User: The target is a cupin domain protein from Pseudomonadota: MNELTKGPSRVIGPDEGQSFWQPGPHHGHMTIKVGPGVEDDSDPGFAFGTQVLPPGCYVREHGHARNTEILFIYEGTGSAELDGVSQRIGPGSTILLGKYVGHTITNDGAVDMKFAWFFTPPGLDDVIRAVGIPKSEGDSPPQSFERPANMPEILKAAGYATAEEIAAAVRE
The starting nanobody, numbered sequentially like the target, is: EVQLVESGGGLVQAGGSLRLFCAASGFTLRSYGMAWLRQAPGKRREWVALIFPSRNTYYADSVKDRFTISRDNAKNTVSLQMNSLKPEDTAIYFCARFFGGRFDLWGQGTQVTVSS

This is the structural model for those sequences.
């Protein structure tokens, strides 16, 4: 009752975490650094990690039914399209993605685009694990691959919004 | 050596409950998503429930609020608690490992029959 208990802390190295190659059109990789099931069974109430998006690649347009997401670009340049409105992004850019906001991130530059992602509550990290191929440090990129076919119910259950929901959603 | 073995199936009256178990051997469950799927006579195999290493759970609409998937990493098992069973739940139930975007390891299945 009167005892204060410290929360967990640690330093997570640049190459540490659970890493996954992503299917096309992304063709890059994502690393989950903090979140449920990363170190133990605890649930910090969010997930955080990084991703690398190669030149000429993009994150397929999608939206989230249950999560707010923040992206922070720390290397490379490109564009973000949010509900049809395009803006240039680069190092230092921060992108706020509320529920049902349709969004696409495109690397139209010559170098990898690298950014951090954060979302709360967690759950979208399960999709990273579900559609990706596990990556170890030093691995070569796999042959291009596609998302698992015929899994729209699983993706919806994990927190993806349908295109219809994105189109129908209104701002408060 | 790497295998999944289901148990707990059987005959139950409508409205009743059953608990299915899946024991993994040859690998540790901790790092994998795990699922239950089912195949009713004359139908395609369909997804029922998923649990990820995060312990987040996901359910098909047809079983939501009636079925509960859980995992016990220490015992290397996954279970499915099935409540309020209906004749439509009659099927062979399969435990599967979800890895790399696919179900890459399957159990033999266990029969669940719900009589009216």
């Amino acid at each position: 009752m009167n005892e204060l208990t410290k929360g967990p802390s640690r330093v997570i190295g640049p190459d540490e975490g659970q890493s996954f190659w992503q299917p096309g059109p992304h063709h890059g990789h994502m690393t989950i650094k903090v979140g449920p099931g990363v170190e133990d069974d605890s649930d910090p109430g969010f997930a955080f990690g990084t991703q690398v998006l190669p030149p000429g690649c993009y994150v397929r347009e999608h939206g989230h039914a249950r999560n707010t997401e923040i992206l922070f670009i720390y290397e490379g340049t490109g564009s973000a399209e949010l509900d049809g409105v395009s803006q240039r992004i680069g190092p230092g850019s921060t992108i706020l993605l509320g529920k049902y906001v349709g969004h696409t991130i495109t690397n139209d530059g010559a170098v990898d685009m690298k950014f951090a992602w954060f979302f709360t509550p967690p759950g979208l990290d399960d999709v990273i694990r579900a559609v990706g191929i596990p990556k170890s440090e030093g691995d070569s990129p796999p042959q291009s691959f596609e998302r698992p076919a015929n899994m729209p119910e699983i993706l919806k259950a994990a927190g993806y919004a349908t295109a219809e929901e994105i189109a129908a959603a209104v701002r408060e | 050596e790497v295998q999944l073995v289901e148990s707990g199936g059987g005959l139950v009256q409508a409205g009743g409950s059953l608990r299915l178990f899946c024991a993994a051997s040859g690998f540790t469950l901790r790092s994998y998503g795990m699922a239950w799927l089912r195949q009713a006579p004359g139908k395609r195999r369909e997804w029922v429930a998923l649990i990820f290493p995060s312990r987040n759970t996901y359910y098909a609409d047809s079983v939501k609020d009636r079925f509960t998937i859980s995992r016990d990493n220490a015992k290397n098992t996954v279970s499915l608690q099935m409540n309020s069973l209906k004749p439509e739940d009659t099927a062979i139930y399969f435990c599967a490992r979800f890895f790399g975007g696919r179900f890459d390891l399957w159990g033999q299945g266990t029969q669940v029959t719900v009589s009216s």
How does it sit?

Model: Every structure and binding effect here is a computational prediction, not a measurement. The binder's CDR2 lies against the target's helical residues Asp126, Arg129, Ala130, Ile154, Ala157 and Ala158. CDR3 meets Ala130, Pro134 and Met151, while binder Arg30 and Arg55 form salt bridges with target Asp41. Each mutant is compared with the working design, initially this one, and replaces it only if predicted to be better.

User: In the binder's CDR2, Phe52 packs on target Asp126 and Ala130, while Tyr58 hydrogen-bonds to Asp126 and touches Ala157 and Ala158. Would you expect Phe52Leu with Tyr58Ser to help engagement?

Model: No, predicted engagement seems unaffected, so neither is kept. Ser58 only grazes the target, but Leu52 reaches Asp126, Ala157 and Ala158, perhaps compensating for the lost tyrosine.

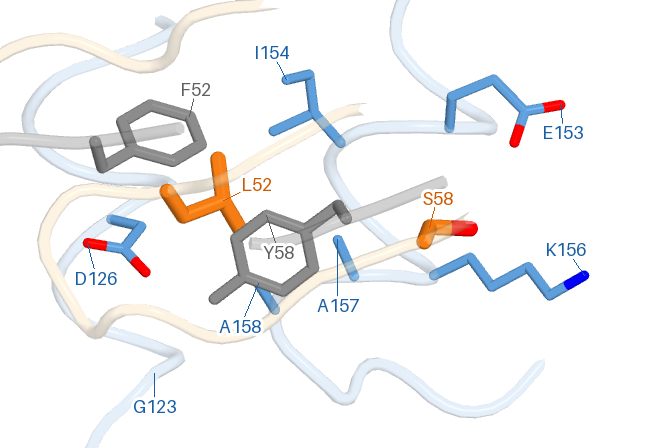
Phe52Leu and Tyr58Ser near target Asp126, Ala157 and Ala158, with old side chains gray, new ones orange and target residues blue. Only one of the repeated predictions is pictured each time, with dashes for its possible hydrogen bonds; some don't hold up in repeat predictions, and the text doesn't count them.

User: In CDR3, Phe99 rests on target Pro134, and Gly100 brushes Arg129, Ala130, Gly132 and Pro134. Does Phe99Leu with Gly100Arg do anything to binding?

Model: Yes, it weakens predicted binding. The mutant cannot be placed reliably. Losing the ring or crowding the glycine's spot could be responsible.

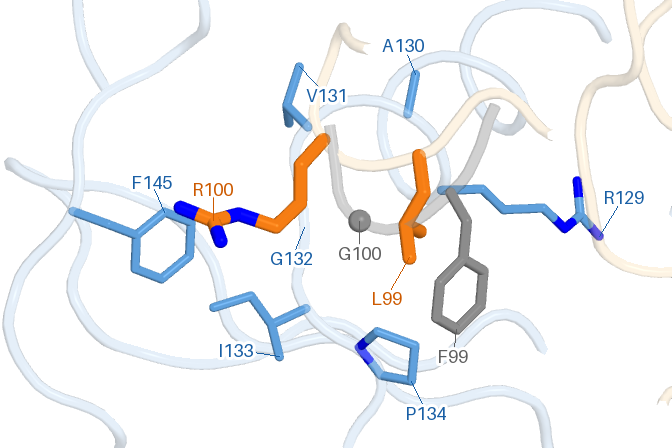
Phe99Leu and Gly100Arg near target Arg129, Ala130 and Pro134.

User: Pro53 in CDR2 leans on target Arg129. Is Pro53Tyr an improvement?

Model: No, a predicted regression, with no dependable binding pose. A bulky ring may not fit here.

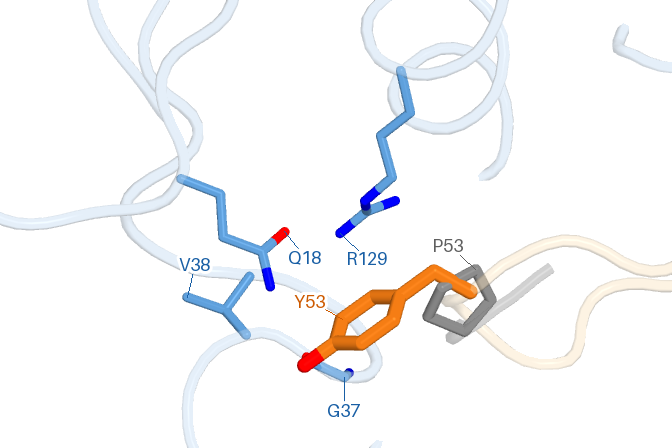
Pro53Tyr near target Gly37 and Arg129.

User: Phe98 in CDR3 contacts target Ala130 and Met151. Should Phe98Tyr help?

Model: No, modelled engagement is much the same, so phenylalanine stays. Tyr98 packs on Ala130 and Ile154 and hydrogen-bonds to Asn150. That bond may only repay the cost of taking the hydroxyl out of water.

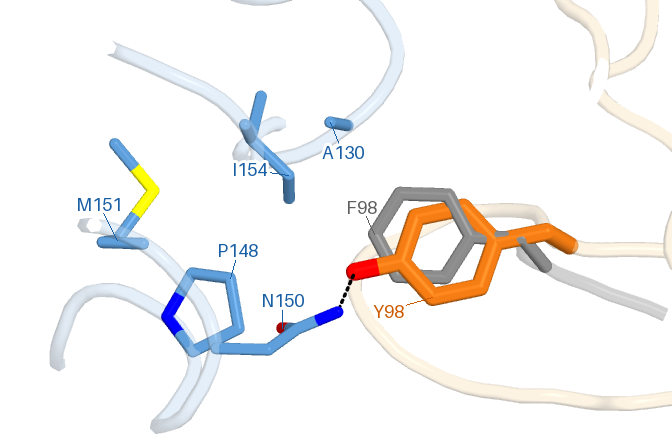
Phe98Tyr near target Ala130, Asn150 and Ile154.

User: Besides Phe98 on Ala130 and Met151, CDR3 has Gly101, whose backbone bonds to that of target Ala130. Does Phe98Leu with Gly101Val change binding?

Model: Not really, the pair is predicted to be neutral and is dropped. Leu98 retains only Ala130. Val101 trades the backbone bond for packing on Val131, Phe145 and Pro148, so gains and losses may cancel.

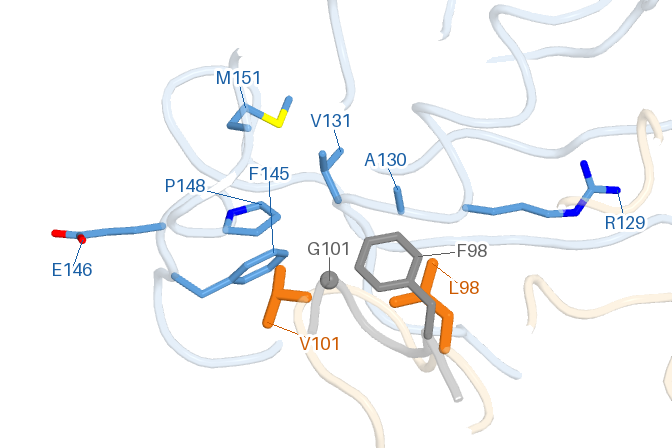
Phe98Leu and Gly101Val near target Ala130, Val131 and Phe145.

User: Ser54 in CDR2 touches target Pro36 and hydrogen-bonds to Asp126. Does Ser54Tyr improve binding?

Model: No, it is computed to be worse, and its placement is uncertain. Tyrosine probably carries its hydroxyl too far out to replace serine's bond.

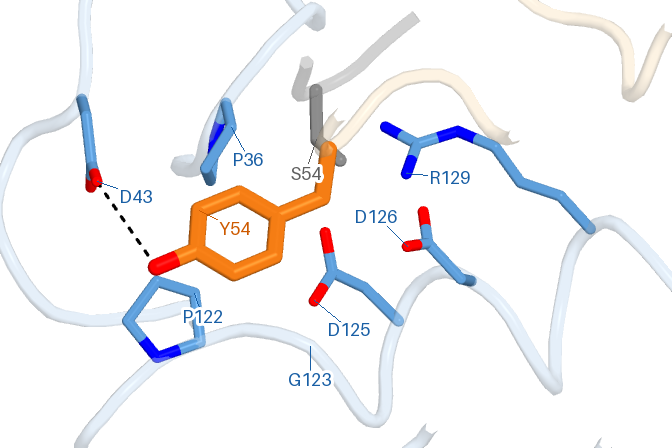
Ser54Tyr near target Pro36 and Asp126.

User: Back at Pro53, against target Arg129, would you expect Pro53Asp to help?

Model: No, it should hinder engagement, and no convincing pose emerges. Despite the nearby arginine, a negative charge may suit this otherwise acidic area poorly.

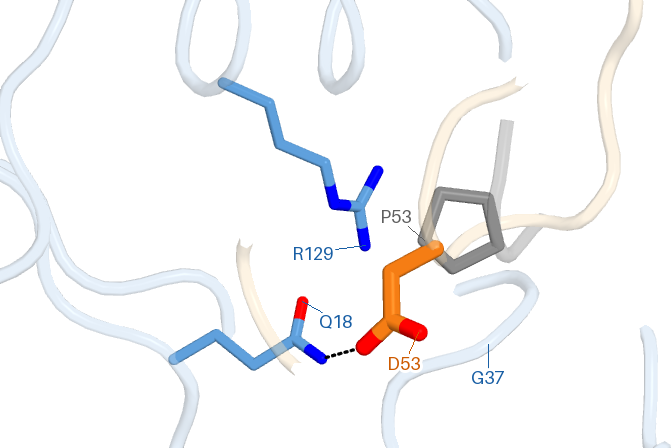
Pro53Asp near target Gly37 and Arg129.

User: Does Phe52Asn, replacing the ring on target Asp126 and Ala130, have any effect?

Model: Yes, predicted binding weakens, and the binder's position becomes unclear. A small polar amide probably cannot supply the nonpolar packing this helix favors.

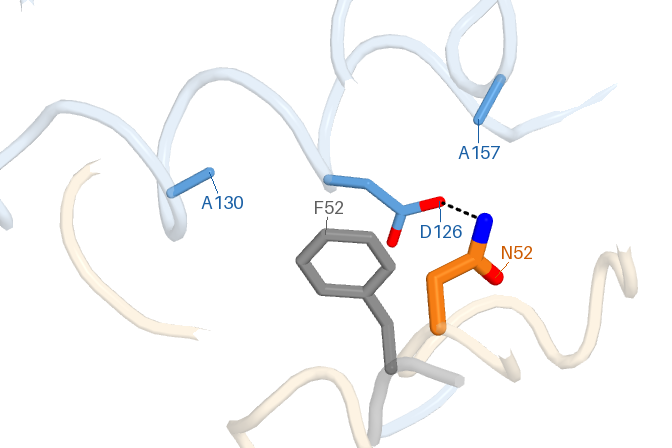
Phe52Asn near target Asp126 and Ala130.

User: Tyr58 bonds to target Asp126 and covers Ala157 and Ala158. Is Tyr58Lys a step up?

Model: No, a step down in the predictions, with no settled pose to explain it. Since serine was tolerated alongside Leu52, the charge may matter more than the missing ring.

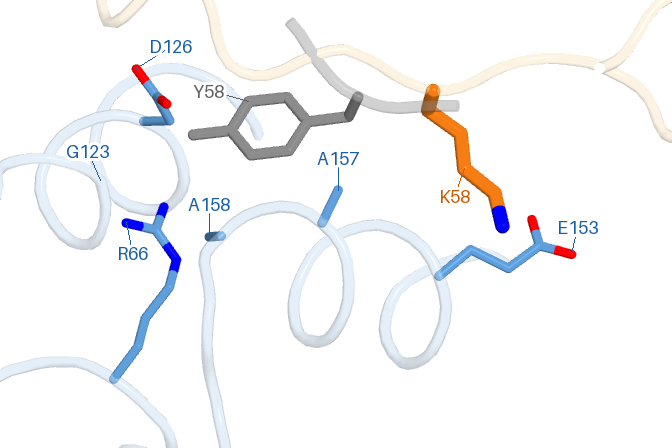
Tyr58Lys near target Asp126, Glu153 and Ala157.

User: Pro53 touches target Arg129, and Gly101 has its backbone bond to Ala130. Would Pro53Gln with Gly101Arg help?

Model: Yes, it should help, and this becomes the working design. Gln53 contacts Gly37 as well as Arg129. Arg101 keeps the Ala130 bond, hydrogen-bonds to the backbones of Val131 and Glu146, and packs on Val131, Gly132, Ile133, Phe145 and Pro148. This mutant alone cannot show which substitution matters.

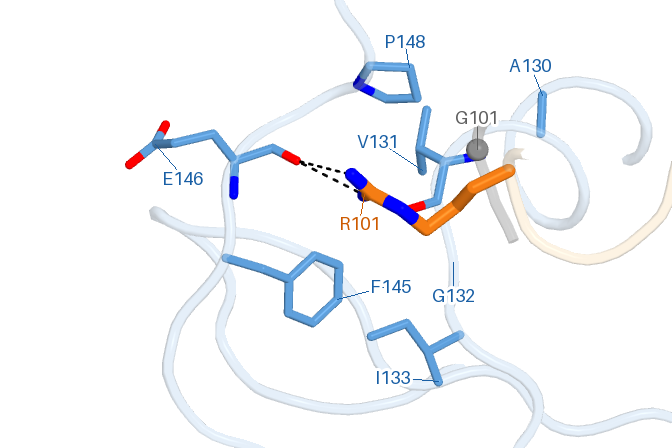
Gly101Arg near target Val131, Phe145 and Glu146.

User: Gln53 now meets target Gly37 and Arg129. Does the reversal, Gln53Pro, do anything?

Model: Not really, it is neutral in the model, and Gln53 stays. Pro53 loses Gly37, while binder Ser31 gains hydrogen bonds to target Gln18 and the Gly37 backbone. This points to Arg101 as the source of the preceding gain, probably because its long chain packs along the target loop while its tip bonds to backbone carbonyls.

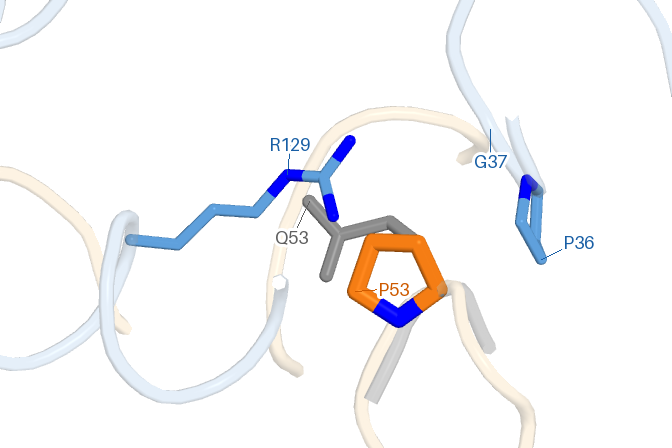
Gln53Pro near target Gly37 and Arg129.

User: In the working design, Ser31 of CDR1 only skims target Gln18 and Gly37. Does Ser31Arg represent an improvement?

Model: Yes, a predicted improvement, and it is carried forward. Arg31 hydrogen-bonds to the backbone of Val38. Its reach likely helps, and its charge suits the adjoining Glu39, Asp40 and Asp41.

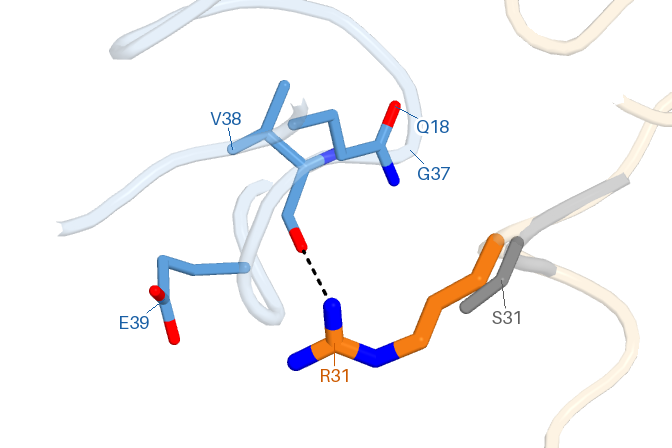
Ser31Arg near target Gly37, Val38 and Glu39.

User: Phe52 still lies on target Asp126 and Ala130. Would you expect Phe52Val to help?

Model: No, it should hinder engagement. Val52 touches only Asp126. Though nonpolar, valine may be too short to fill the space.

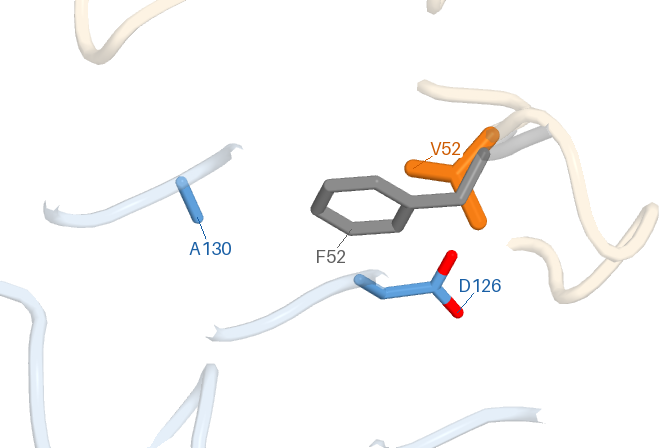
Phe52Val near target Asp126 and Ala130.

User: With Phe52 on those same residues and Phe99 on target Phe20 and Pro134, does Phe52Leu with Phe99Tyr alter binding?

Model: Not really, the computed effect is neutral, so both phenylalanines remain. Tyr99 preserves both contacts, and Leu52 keeps only Asp126. Valine lost Ala130 too, so leucine's extra length may be what makes it acceptable, though the second substitution clouds that comparison.

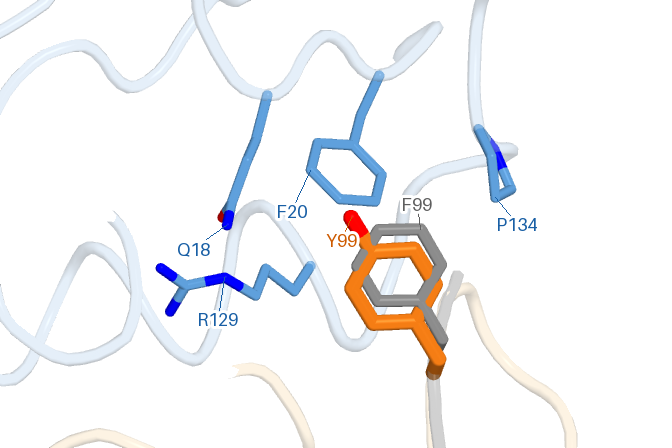
Phe99Tyr near target Phe20 and Pro134.

User: Tyr58 now rests on target Glu153. Is Tyr58Trp an improvement?

Model: Yes, a modelled improvement, and it joins the working design. Trp58 also packs on Glu153, so that contact alone does not explain the gain. Nearby, binder Asn56 gains packing and a hydrogen bond at target Ala157, and Ser54's backbone bonds to Asp126, while Phe52 leaves Ala130. The larger ring may seat CDR2 more favorably.

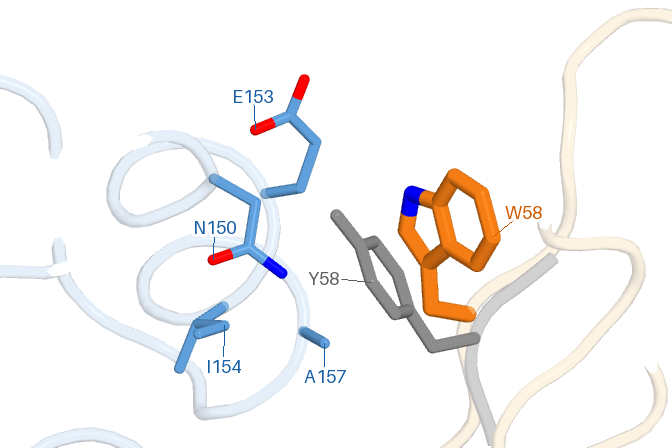
Tyr58Trp near target Glu153, Ile154 and Ala157.

User: Arg101 bonds to the backbones of target Ala130, Val131 and Glu146 and packs on Val131, Gly132 and Phe145. Should Arg101Tyr help?

Model: No, it is expected to hinder engagement. Tyr101 keeps the Ala130 bond but packs only on Pro148, and binder Asn56 loses its bond to Ala157. A rigid ring apparently cannot reproduce arginine's hydrogen bonding along this loop.

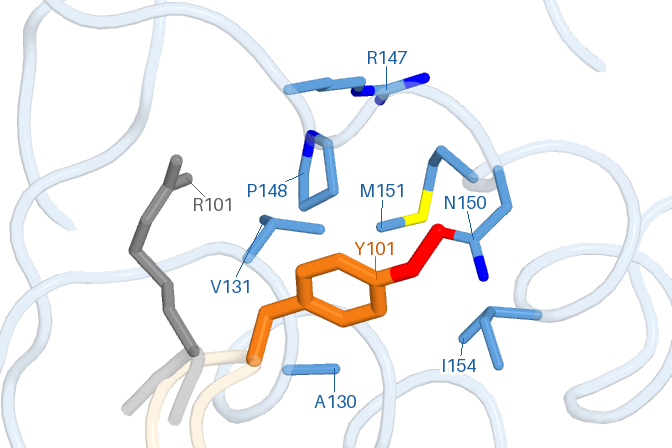
Arg101Tyr near target Ala130, Val131 and Pro148.

User: Gly33 in CDR1 has no lasting target contact. Does Gly33Ala do anything at all?

Model: Not really, it is predicted to be neutral and is not adopted. Ala33 stays clear of the target too. Binder Arg30 gains packing on Asp41, but Arg31 loses the salt bridge it now makes with Asp40, and Gly100 and Arg101 lose backbone bonds. These shifts do not explain the unchanged outcome.

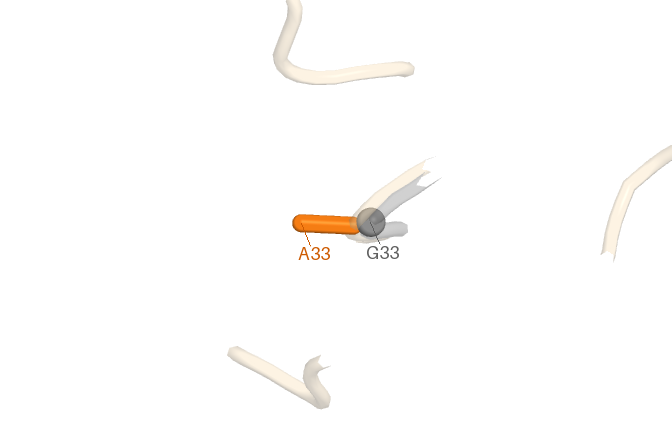
Gly33Ala, with no target residue close enough to be drawn.

User: Gln53 now packs on target Pro36, Gly37 and Arg129. Is Gln53Pro an improvement in this setting?

Model: No, a predicted regression. Pro53 keeps only Arg129, and binder Arg31 loses both its Val38 bond and its Asp40 salt bridge. Glutamine may help hold Arg31 against that loop, which would explain why the same reversal was neutral before Arg31 arrived.

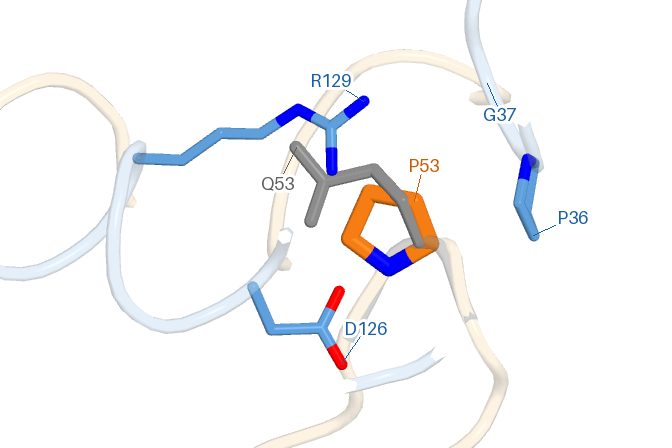
Gln53Pro near target Pro36, Gly37 and Arg129.

User: Which design is best overall?

Model: The one carrying Ser31Arg, Pro53Gln, Tyr58Trp and Gly101Arg. It is predicted to bind far better than the start, although confidence in its modelled interface is only moderate.

Its sequence is: EVQLVESGGGLVQAGGSLRLFCAASGFTLRRYGMAWLRQAPGKRREWVALIFQSRNTWYADSVKDRFTISRDNAKNTVSLQMNSLKPEDTAIYFCARFFGRRFDLWGQGTQVTVSS

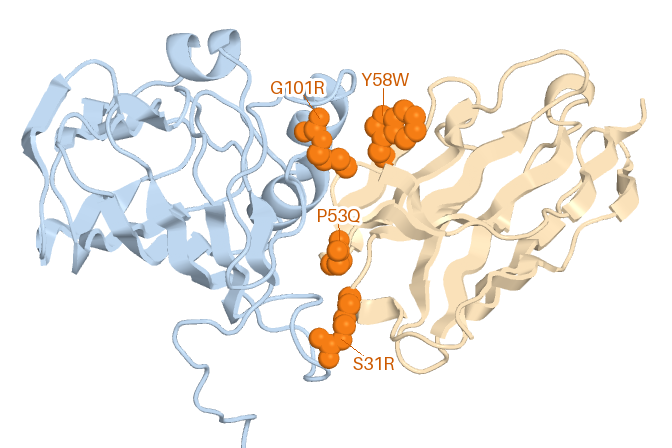
The whole final complex, with the target pale blue, the binder pale orange and side chains that differ from the start as orange spheres.

User: What does this target want from a binder?

Model: The predictions favor long hydrogen-bond donors on the target's loops: binder Arg101 reaching the Val131 and Glu146 backbones, and Arg31 reaching Val38 and Asp40, apparently supported by Gln53.

Around target Asp126, they favor a sizeable nonpolar side chain at binder position 52, with small polar Ser54 and Asn56 supplying hydrogen bonds. Tryptophan is the preferred residue at 58, against target Glu153. In CDR3, aromatic rings at 98 and 99 cover target Ala130, Phe20 and Pro134, and Gly100 bonds backbone to backbone with Arg129.

They disfavor asparagine or valine at binder position 52, tyrosine or aspartate at 53, tyrosine at 54, lysine at 58, tyrosine in place of Arg101, and Leu99 combined with Arg100. Proline at 53 also becomes a predicted liability once Arg31 and Trp58 are present, so a substitution that looks neutral deserves another look after its neighbors change.